Researcher: A glutamate on a helix, right beside an arginine, stands out at this site on DNA gyrase subunit A, part of the bacterial enzyme that supercoils DNA. The binder is a nanobody, numbered sequentially rather than by an antibody scheme.

The target sequence, possibly a single domain: MVVPQKPLYLLIVTRDGYAKRTPLEEIKPRRKGSKGASALREELKLGGAAVVSDNGDVLIVTARGRVLRTDVREIAVISRTGRGGRVIQLEEGDQVVAVLPL

The starting nanobody: QVQLQESGGGLVQAGGSLRLSCAASEHNSSIRAVGWFRQAPGKEREFVAAITVRKGFTYYADSVKGRFTISRDNAKRTQYLQMSSLKPEDTAVYYCAAATKIGPLAKLSYWDYWGQGTQVTVSS

Co-folded model of the target and the binder:
Amino acid sequence: MVVPQKPLYLLIVTRDGYAKRTPLEEIKPRRKGSKGASALREELKLGGAAVVSDNGDVLIVTARGRVLRTDVREIAVISRTGRGGRVIQLEEGDQVVAVLPL
Amino acid sequence: QVQLQESGGGLVQAGGSLRLSCAASEHNSSIRAVGWFRQAPGKEREFVAAITVRKGFTYYADSVKGRFTISRDNAKRTQYLQMSSLKPEDTAVYYCAAATKIGPLAKLSYWDYWGQGTQVTVSS
């Protein structure tokens, strides 16, 4: 029996609260010139990331202790180069520090 | 069946502002996102902005970020596009849209309901 393969995305949330789901096939390892995870985090202004499907919830957590819980389907599918949408309005000095799939 | 009706279009000078409105004829609990597209003469219809119904997440095309603000009154089933700092390149027919899934927002096929359009003309 063939089990249907569900789509996978990289959920990317920026430090200033923008989020998107980018189809995982658009995310390719950088081999030459890459400084690993640290360089990728800076290039994306990354607050957090997780691999997600089209099902389930995620927590987005900020340095000052705000927590947003949302179904991943509320977060739009956007290409690797797109910024994404604002999912959390942050006070000055706050930033996203974690993305936790549930 | 949901029908969408835009209003608020018109002629405005560059640097000016307009507010577009779009109302739905009836409630549809399956709608997850509402948004705006535009089409200039000779060009394909393009994404402008969207807002999700349940969580209020907002998305903007790069060309309008910082100038346009989308909002929604769920009780009135009405979304708004506040346009500021208008440029001649913003001239287009603006279409209101609604979708039952939140997917690739720029892809026209993911939007299930469309309005008739309202003309916005920005003179230099």
């Amino acid at each position: 029996m063939v089990v249907p393969q569900k789509p996978l995305y990289l959920l990317i949330v920026t430090r200033d609260g923008y989020a998107k789901r980018t189809p995982l096939e658009e995310i390719k390892p950088r081999r030459k010139g890459s400084k690993g995870a640290s360089a990728l985090r800076e290039e994306l202004k990354l607050g957090g990331a997780a691999v997600v499907s089209d099902n389930g919830d995620v927590l987005i957590v900020t340095a000052r202790g705000r927590v947003l819980r949302t179904d991943v389907r509320e977060i739009a599918v956007i290409s690797r180069t797109g910024r994404g949408g604002r999912v959390i309005q942050l006070e000055e000095g706050d930033q996203v520090v974690a993305v936790l799939p549930l | 069946q949901v029908q969408l009706q835009e209003s608020g279009g018109g002629l405005v000078q560059a640097g000016g502002s307009l507010r577009l409105s779009c109302a739905a004829s009836e409630h549809n609990s399956s709608i997850r996102a509402v948004g705006w597209f535009r089409q200039a003469p000779g060009k394909e219809r393009e994404f402008v902005a969207a807002i999700t119904v349940r969580k209020g997440f907002t998305y903007y095309a790069d060309s309008v970020k910082g100038r346009f603000t989308i909002s929604r009154d769920n009780a009135k089933r009405t979304q708004y596009l506040q346009m500021s700092s208008l440029k001649p390149e913003d001239t287009a027919v603006y279409y209101c849209a609604a979708a039952t899934k939140i997917g690739p927002l720029a892809k026209l096929s993911y939007w299930d309901y469309w309005g008739q359009g309202t003309q916005v003309t920005v003179s230099s």

How do they meet?

Modeller: Every structure and binding effect here is computed, with nothing measured. That glutamate is the target's Glu74, touched by both CDR2 and CDR3. CDR2 also reaches the target's strand around Thr70 and its loop around Gly85, while CDR3 lies along its Ala76 and Val77. The starting design is our reference until a variant beats it.

Researcher: Each swap is in the nanobody. What does Leu105Gly do in CDR3?

Modeller: Predicted binding is greatly reduced. Leu105 rests against the target's Ala76, and with glycine the complex cannot be placed reliably. Removing the side chain probably costs a nonpolar contact and loosens the loop.

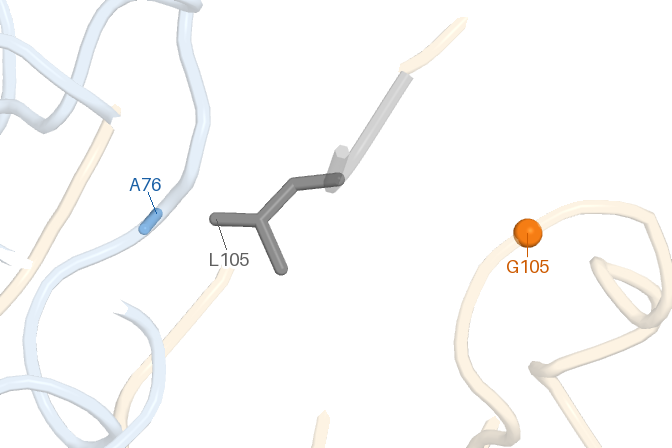
Leu105Gly overlaid on the reference pose by Ala76, with the old side chain gray, the new residue orange and target residues blue. The close-ups each come from a single predicted structure, whose polar contacts are dashed; a bond that most other predictions lack is treated as absent in the text.

Researcher: And Phe57Thr, in CDR2?

Modeller: It is expected to hurt badly. The phenylalanine ring covers the target's Leu68, Thr70, Glu74 and Val87, whereas the variant has no dependable binding geometry. Threonine is probably too small to span that partly hydrophobic patch.

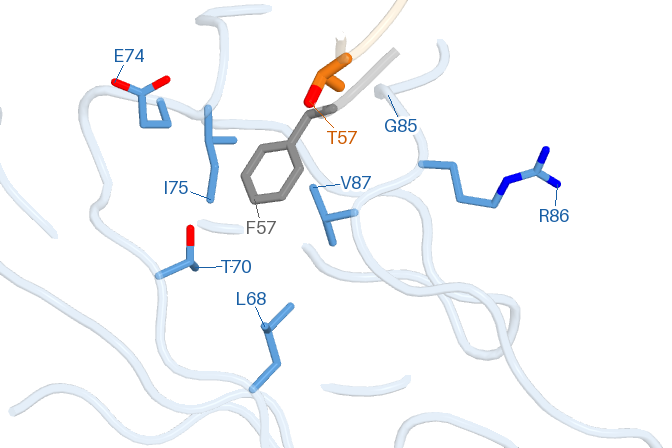
Phe57Thr with the target's Leu68, Thr70, Glu74 and Val87.

Researcher: What about Leu105Phe?

Modeller: Predicted binding is essentially unchanged, so the reference stays. Phenylalanine touches the target's Ala76 as leucine does, suggesting that another large nonpolar group will serve. The backbone hydrogen bond from the binder's Gly103 to the target's Val77 disappears without an evident net cost.

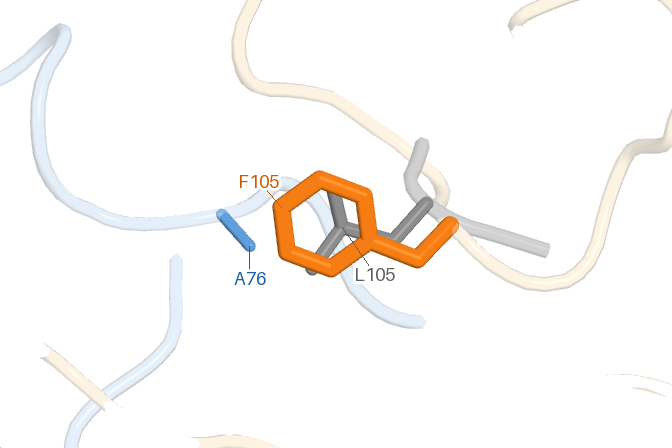
Leu105Phe beside the target's Ala76.

Researcher: How does Ile102Arg fare in CDR3?

Modeller: The modelled interaction gets much weaker. Ile102 lies against the target's Arg73, Glu74 and Ala76, and its backbone hydrogen-bonds to the target's Arg21. Arginine forms a salt bridge with Glu74, as the binder's Arg54 now does, but puts positive charge beside Arg73. The Arg21 bond, the Ala76 contact and the binder's Gly103 bond all go. Those losses and the repulsion seem to outweigh the salt bridges.

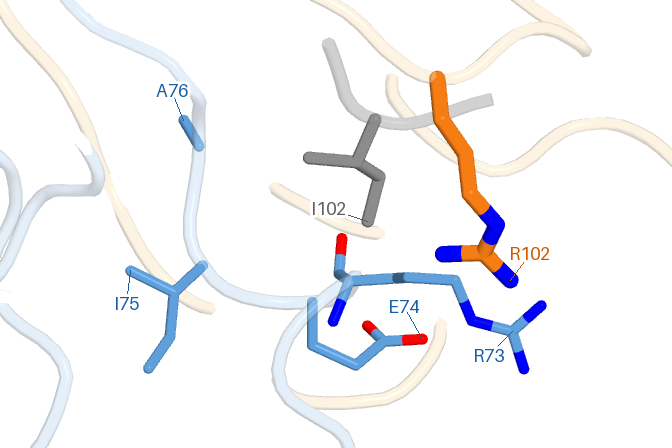
Ile102Arg with the target's Arg73, Glu74, Ile75 and Ala76.

Researcher: What happens with Tyr59Trp in CDR2?

Modeller: It is predicted to bind far more weakly. Tyr59 sits against the target's Ala76, Ile78, Gly84 and Gly85 and hydrogen-bonds to the Ala76 backbone. Tryptophan keeps that packing and extends it to the target's Ala19, Lys20 and Ile75, while the binder's Lys65 reaches the target's Tyr18. However, the Ala76 hydrogen bond is lost, along with the binder's Gly103 bond. Broader contact apparently cannot replace a precise fit.

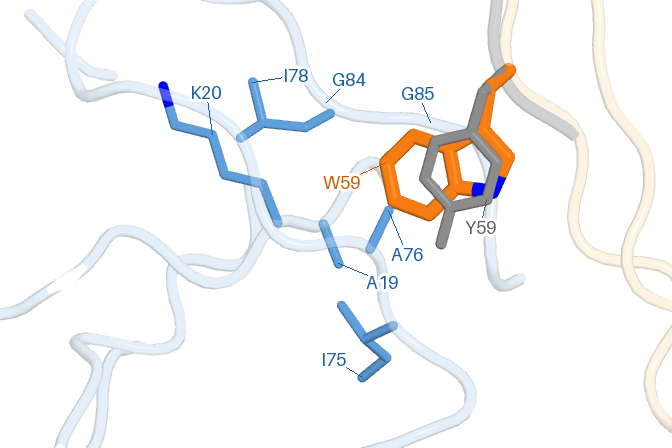
Tyr59Trp among the target's Ala19, Lys20, Ile75, Ala76, Ile78, Gly84 and Gly85.

Researcher: And Lys55Glu, also in CDR2?

Modeller: Predicted binding drops sharply. Lys55 donates a hydrogen bond to the backbone of the target's Arg69 and lies along its Thr70 and Glu74. The variant's placement is uncertain, but glutamate cannot donate that bond and would bring negative charge near Glu74, either of which could explain the loss.

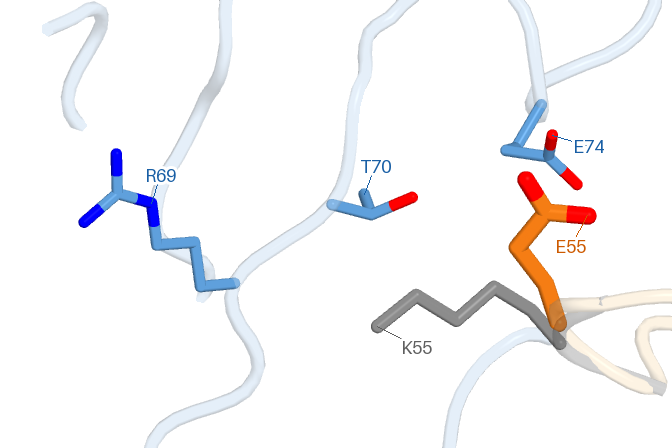
Lys55Glu overlaid on the reference pose, with the target's Arg69, Thr70 and Glu74.

Researcher: What does Thr52Asn do in that loop?

Modeller: The modelled interaction stays about level, and the swap is not kept. Threonine only grazes the target's Glu74. Asparagine hydrogen-bonds to both its backbone and its side chain, and the binder's Arg54 gains a salt bridge to it. Perhaps the new bonds merely repay the cost of displacing water.

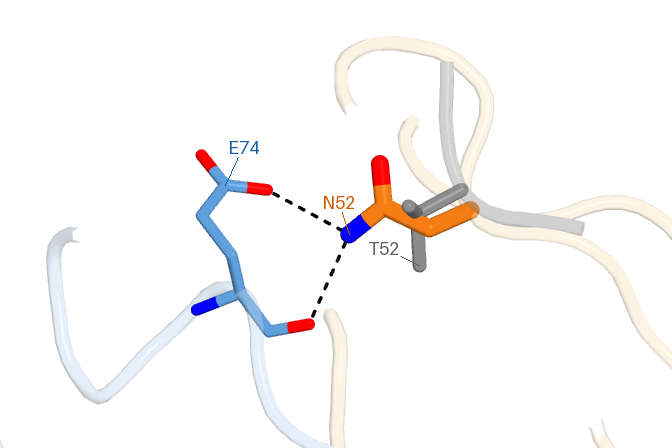
Thr52Asn beside the target's Glu74.

Researcher: How about Leu105Gln?

Modeller: That is expected to hurt severely. Leucine's contact with the target's Ala76 gives way to a complex with no trustworthy arrangement. Glutamine is of similar size, so its polar amide is the likely problem against alanine's methyl group.

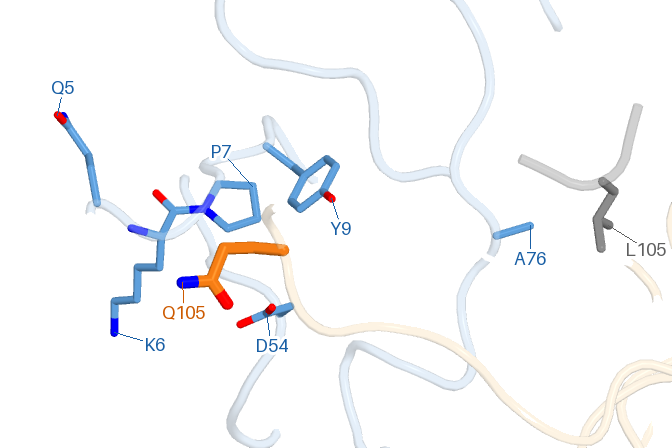
Leu105Gln overlaid on the reference pose, with the target's Gln5, Lys6, Pro7, Tyr9, Asp54 and Ala76.

Researcher: And Tyr59Phe?

Modeller: The modelled interaction is much weaker, and the docking becomes uncertain. Phenylalanine keeps the ring but lacks the hydroxyl that bonds to the backbone of the target's Ala76. With nothing else changed, that hydroxyl looks important.

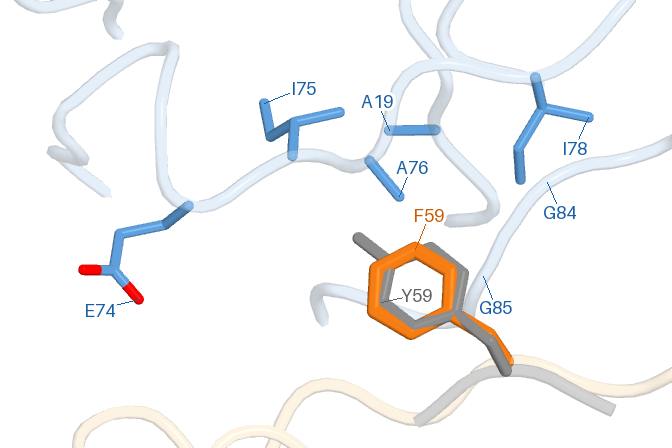
Tyr59Phe with the target's Ala76, Ile78, Gly84 and Gly85.

Researcher: What comes of Thr58Asp, next door?

Modeller: It is expected neither to help nor to hurt, so the reference stands. Both residues make a backbone-to-backbone hydrogen bond with the target's Arg86. Aspartate adds a salt bridge to that arginine, and the binder's Arg54 forms one with the target's Glu74. Such charge pairs may be worth little where water competes for them.

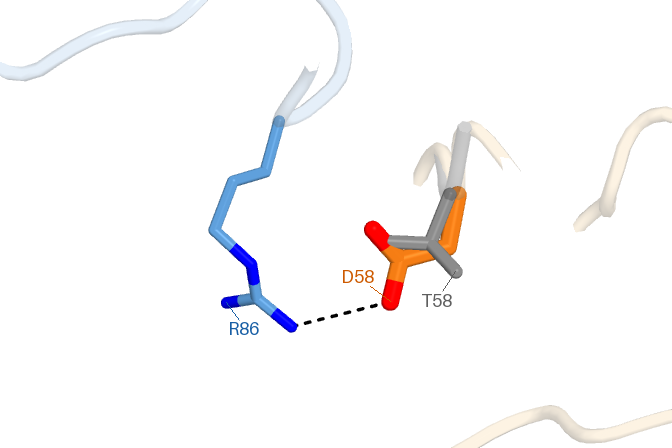
Thr58Asp beside the target's Arg86.

Researcher: What about Tyr59Pro?

Modeller: This variant is predicted to bind much more weakly, with no reliable orientation on the target. Proline can supply neither tyrosine's hydrogen bond to the target's Ala76 nor its broad ring, and it may also distort the binder's backbone.

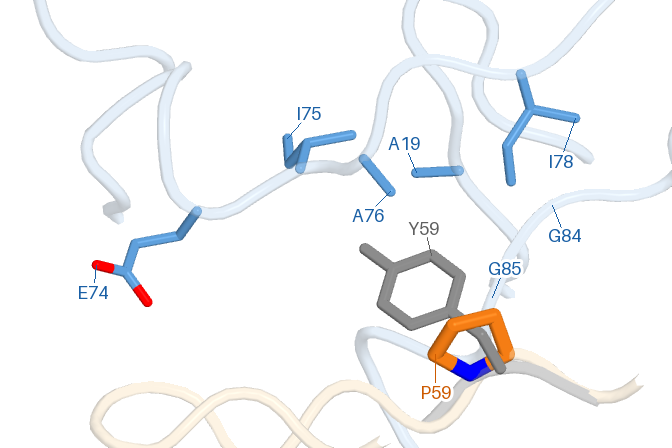
Tyr59Pro overlaid on the reference pose, with the target's Ala76, Ile78, Gly84 and Gly85.

Researcher: And Phe57Asn?

Modeller: Predicted binding falls steeply, and the complex is again poorly defined. A small polar amide seems no better than threonine at replacing the ring against the target's Leu68 and Val87.

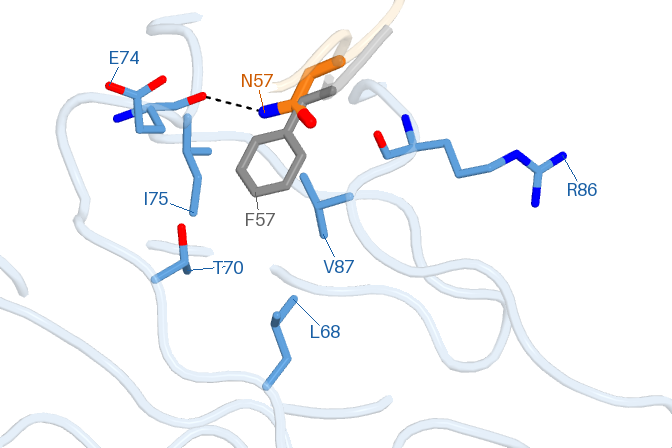
Phe57Asn with the target's Leu68, Thr70, Glu74 and Val87.

Researcher: How does Leu105Asn do?

Modeller: It is expected to hurt a great deal, leaving no credible bound arrangement. Asparagine resembles leucine in shape but is polar, so, like glutamine, it suggests that the target's Ala76 wants a hydrophobic partner.

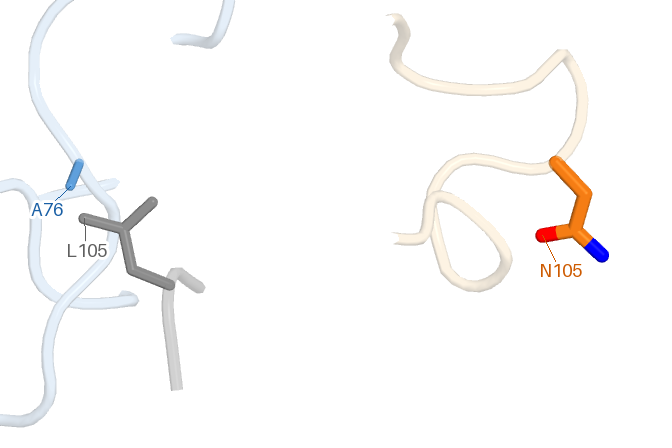
Leu105Asn overlaid on the reference pose by the target's Ala76.

Researcher: What does Thr52Lys give?

Modeller: A far weaker modelled interaction. Threonine's light touch on the target's Glu74 hardly explains this, and the variant's position is too uncertain to read. Since asparagine is tolerated, lysine may be too long, or its charge may sit badly near the target's Arg73.

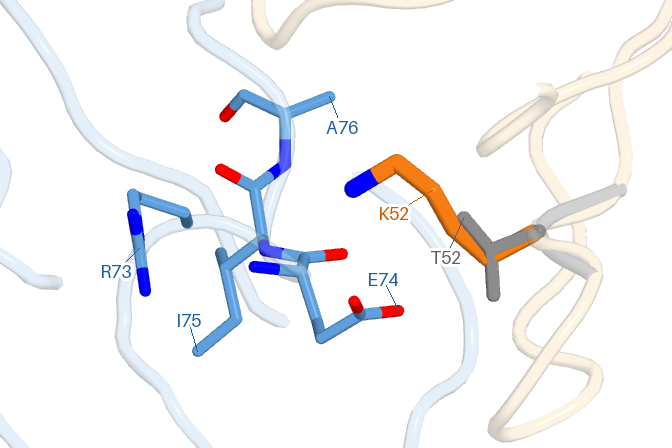
Thr52Lys overlaid on the reference pose, with the target's Arg73, Glu74, Ile75 and Ala76.

Researcher: And Tyr59Arg?

Modeller: Predicted binding is heavily reduced, with no convincing placement. Arginine can donate hydrogen bonds, but a flexible, charged chain is probably a poor substitute for tyrosine's ring against the target's Ala76, Ile78 and neighbouring glycines.

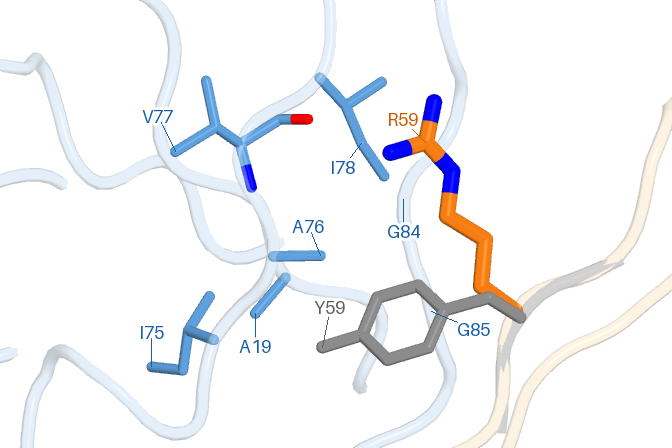
Tyr59Arg overlaid on the reference pose, with the target's Ala76, Ile78, Gly84 and Gly85.

Researcher: What about Leu105Tyr?

Modeller: It is predicted to bind more weakly, though the loss is smaller than with glycine or the amides. Tyrosine still touches the target's Ala76, and the binder's Gly103 bond is lost. Phenylalanine shows the same pattern without a penalty, so the contacts don't explain the difference. The added hydroxyl may be unwelcome here.

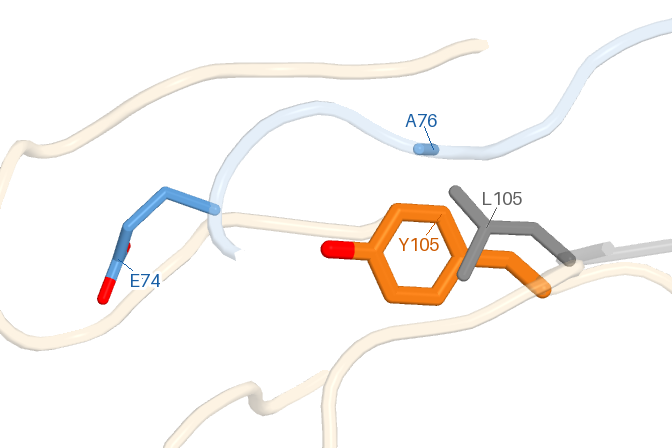
Leu105Tyr with the target's Glu74 and Ala76.

Researcher: What happens with Pro104Asp in CDR3?

Modeller: Predicted binding is improved, and this variant becomes the reference. Proline sits against the target's Val77, while aspartate only brushes it, so the contacts offer no explanation. Possibly the loop settles better without proline's constraint, or a negative charge suits this arginine-rich site.

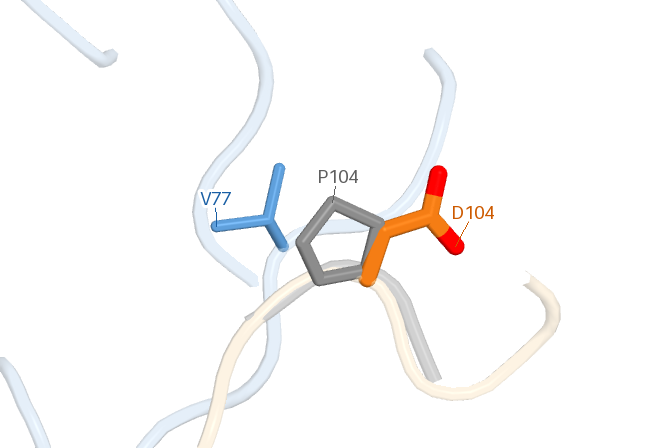
Pro104Asp beside the target's Val77.

Researcher: And Gly103Leu on that background?

Modeller: The modelled interaction gets stronger, making Gly103Leu/Pro104Asp the reference. Leucine keeps glycine's backbone hydrogen bond with the target's Val77 and shows no new contact. The cause is unclear, though replacing flexible glycine could help hold the loop in its bound shape.

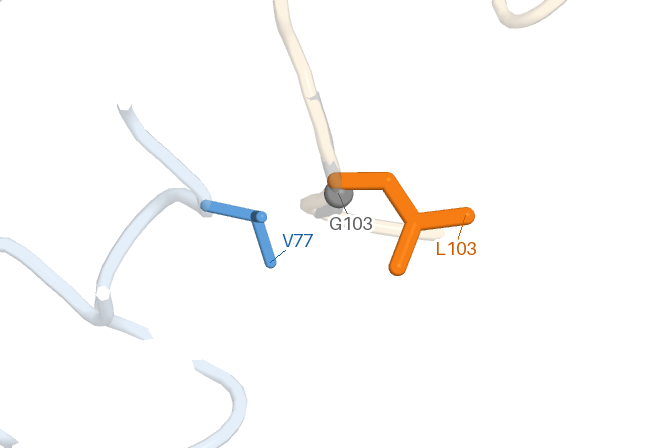
Gly103Leu beside the target's Val77.

Researcher: How does Tyr59Gln compare with that reference?

Modeller: It is expected to hurt, so tyrosine stays. Glutamine touches only the target's Gly85, giving up the Ala76 hydrogen bond and the remaining packing, while the binder's Asp104 gains a backbone hydrogen bond with the target's Val77. The penalty is milder than for the other swaps at this position, but CDR3 now differs too, so glutamine may not be the reason.

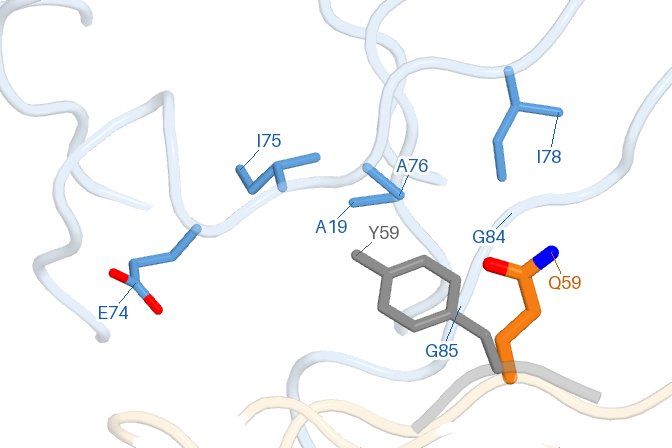
Tyr59Gln with the target's Ala76, Ile78, Gly84 and Gly85.

Researcher: Which design comes out best overall?

Modeller: Gly103Leu/Pro104Asp, which is predicted to bind far more tightly than the start and has a confidently modelled interface.

Its sequence: QVQLQESGGGLVQAGGSLRLSCAASEHNSSIRAVGWFRQAPGKEREFVAAITVRKGFTYYADSVKGRFTISRDNAKRTQYLQMSSLKPEDTAVYYCAAATKILDLAKLSYWDYWGQGTQVTVSS

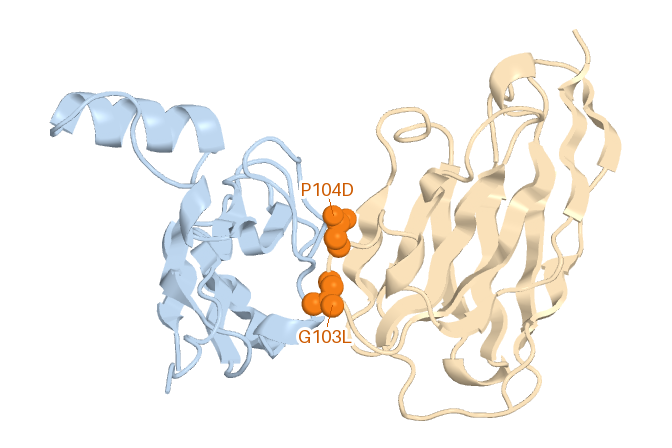
The whole final complex, with the target pale blue, the binder pale orange and the side chains that differ from the start as orange spheres.

Researcher: So what does this target want from a binder?

Modeller: In CDR2, the predictions favor tyrosine at 59, with its ring against the target's loops and its hydroxyl bonded to the target's Ala76 backbone. They favor a large hydrophobic ring at 57, over the target's Leu68 and Val87, and lysine at 55, reaching its Arg69 backbone. Position 58 bonds through its backbone and accepts threonine or aspartate.

In CDR3, they favor isoleucine at 102 and leucine or phenylalanine at 105, both positions facing the target's Ala76. Leucine at 103 and aspartate at 104 are preferred to glycine and proline, perhaps through loop shape.

The predictions argue against every tested replacement of the binder's Tyr59, small polar residues at 57, glycine or polar groups at 105, glutamate at 55, lysine at 52 and arginine at 102. Extra hydrogen bonds and salt bridges to the target's Glu74 or Arg86 bring no predicted gain in these variants, so preserving the nonpolar fit and the bonds to the target's backbone comes first.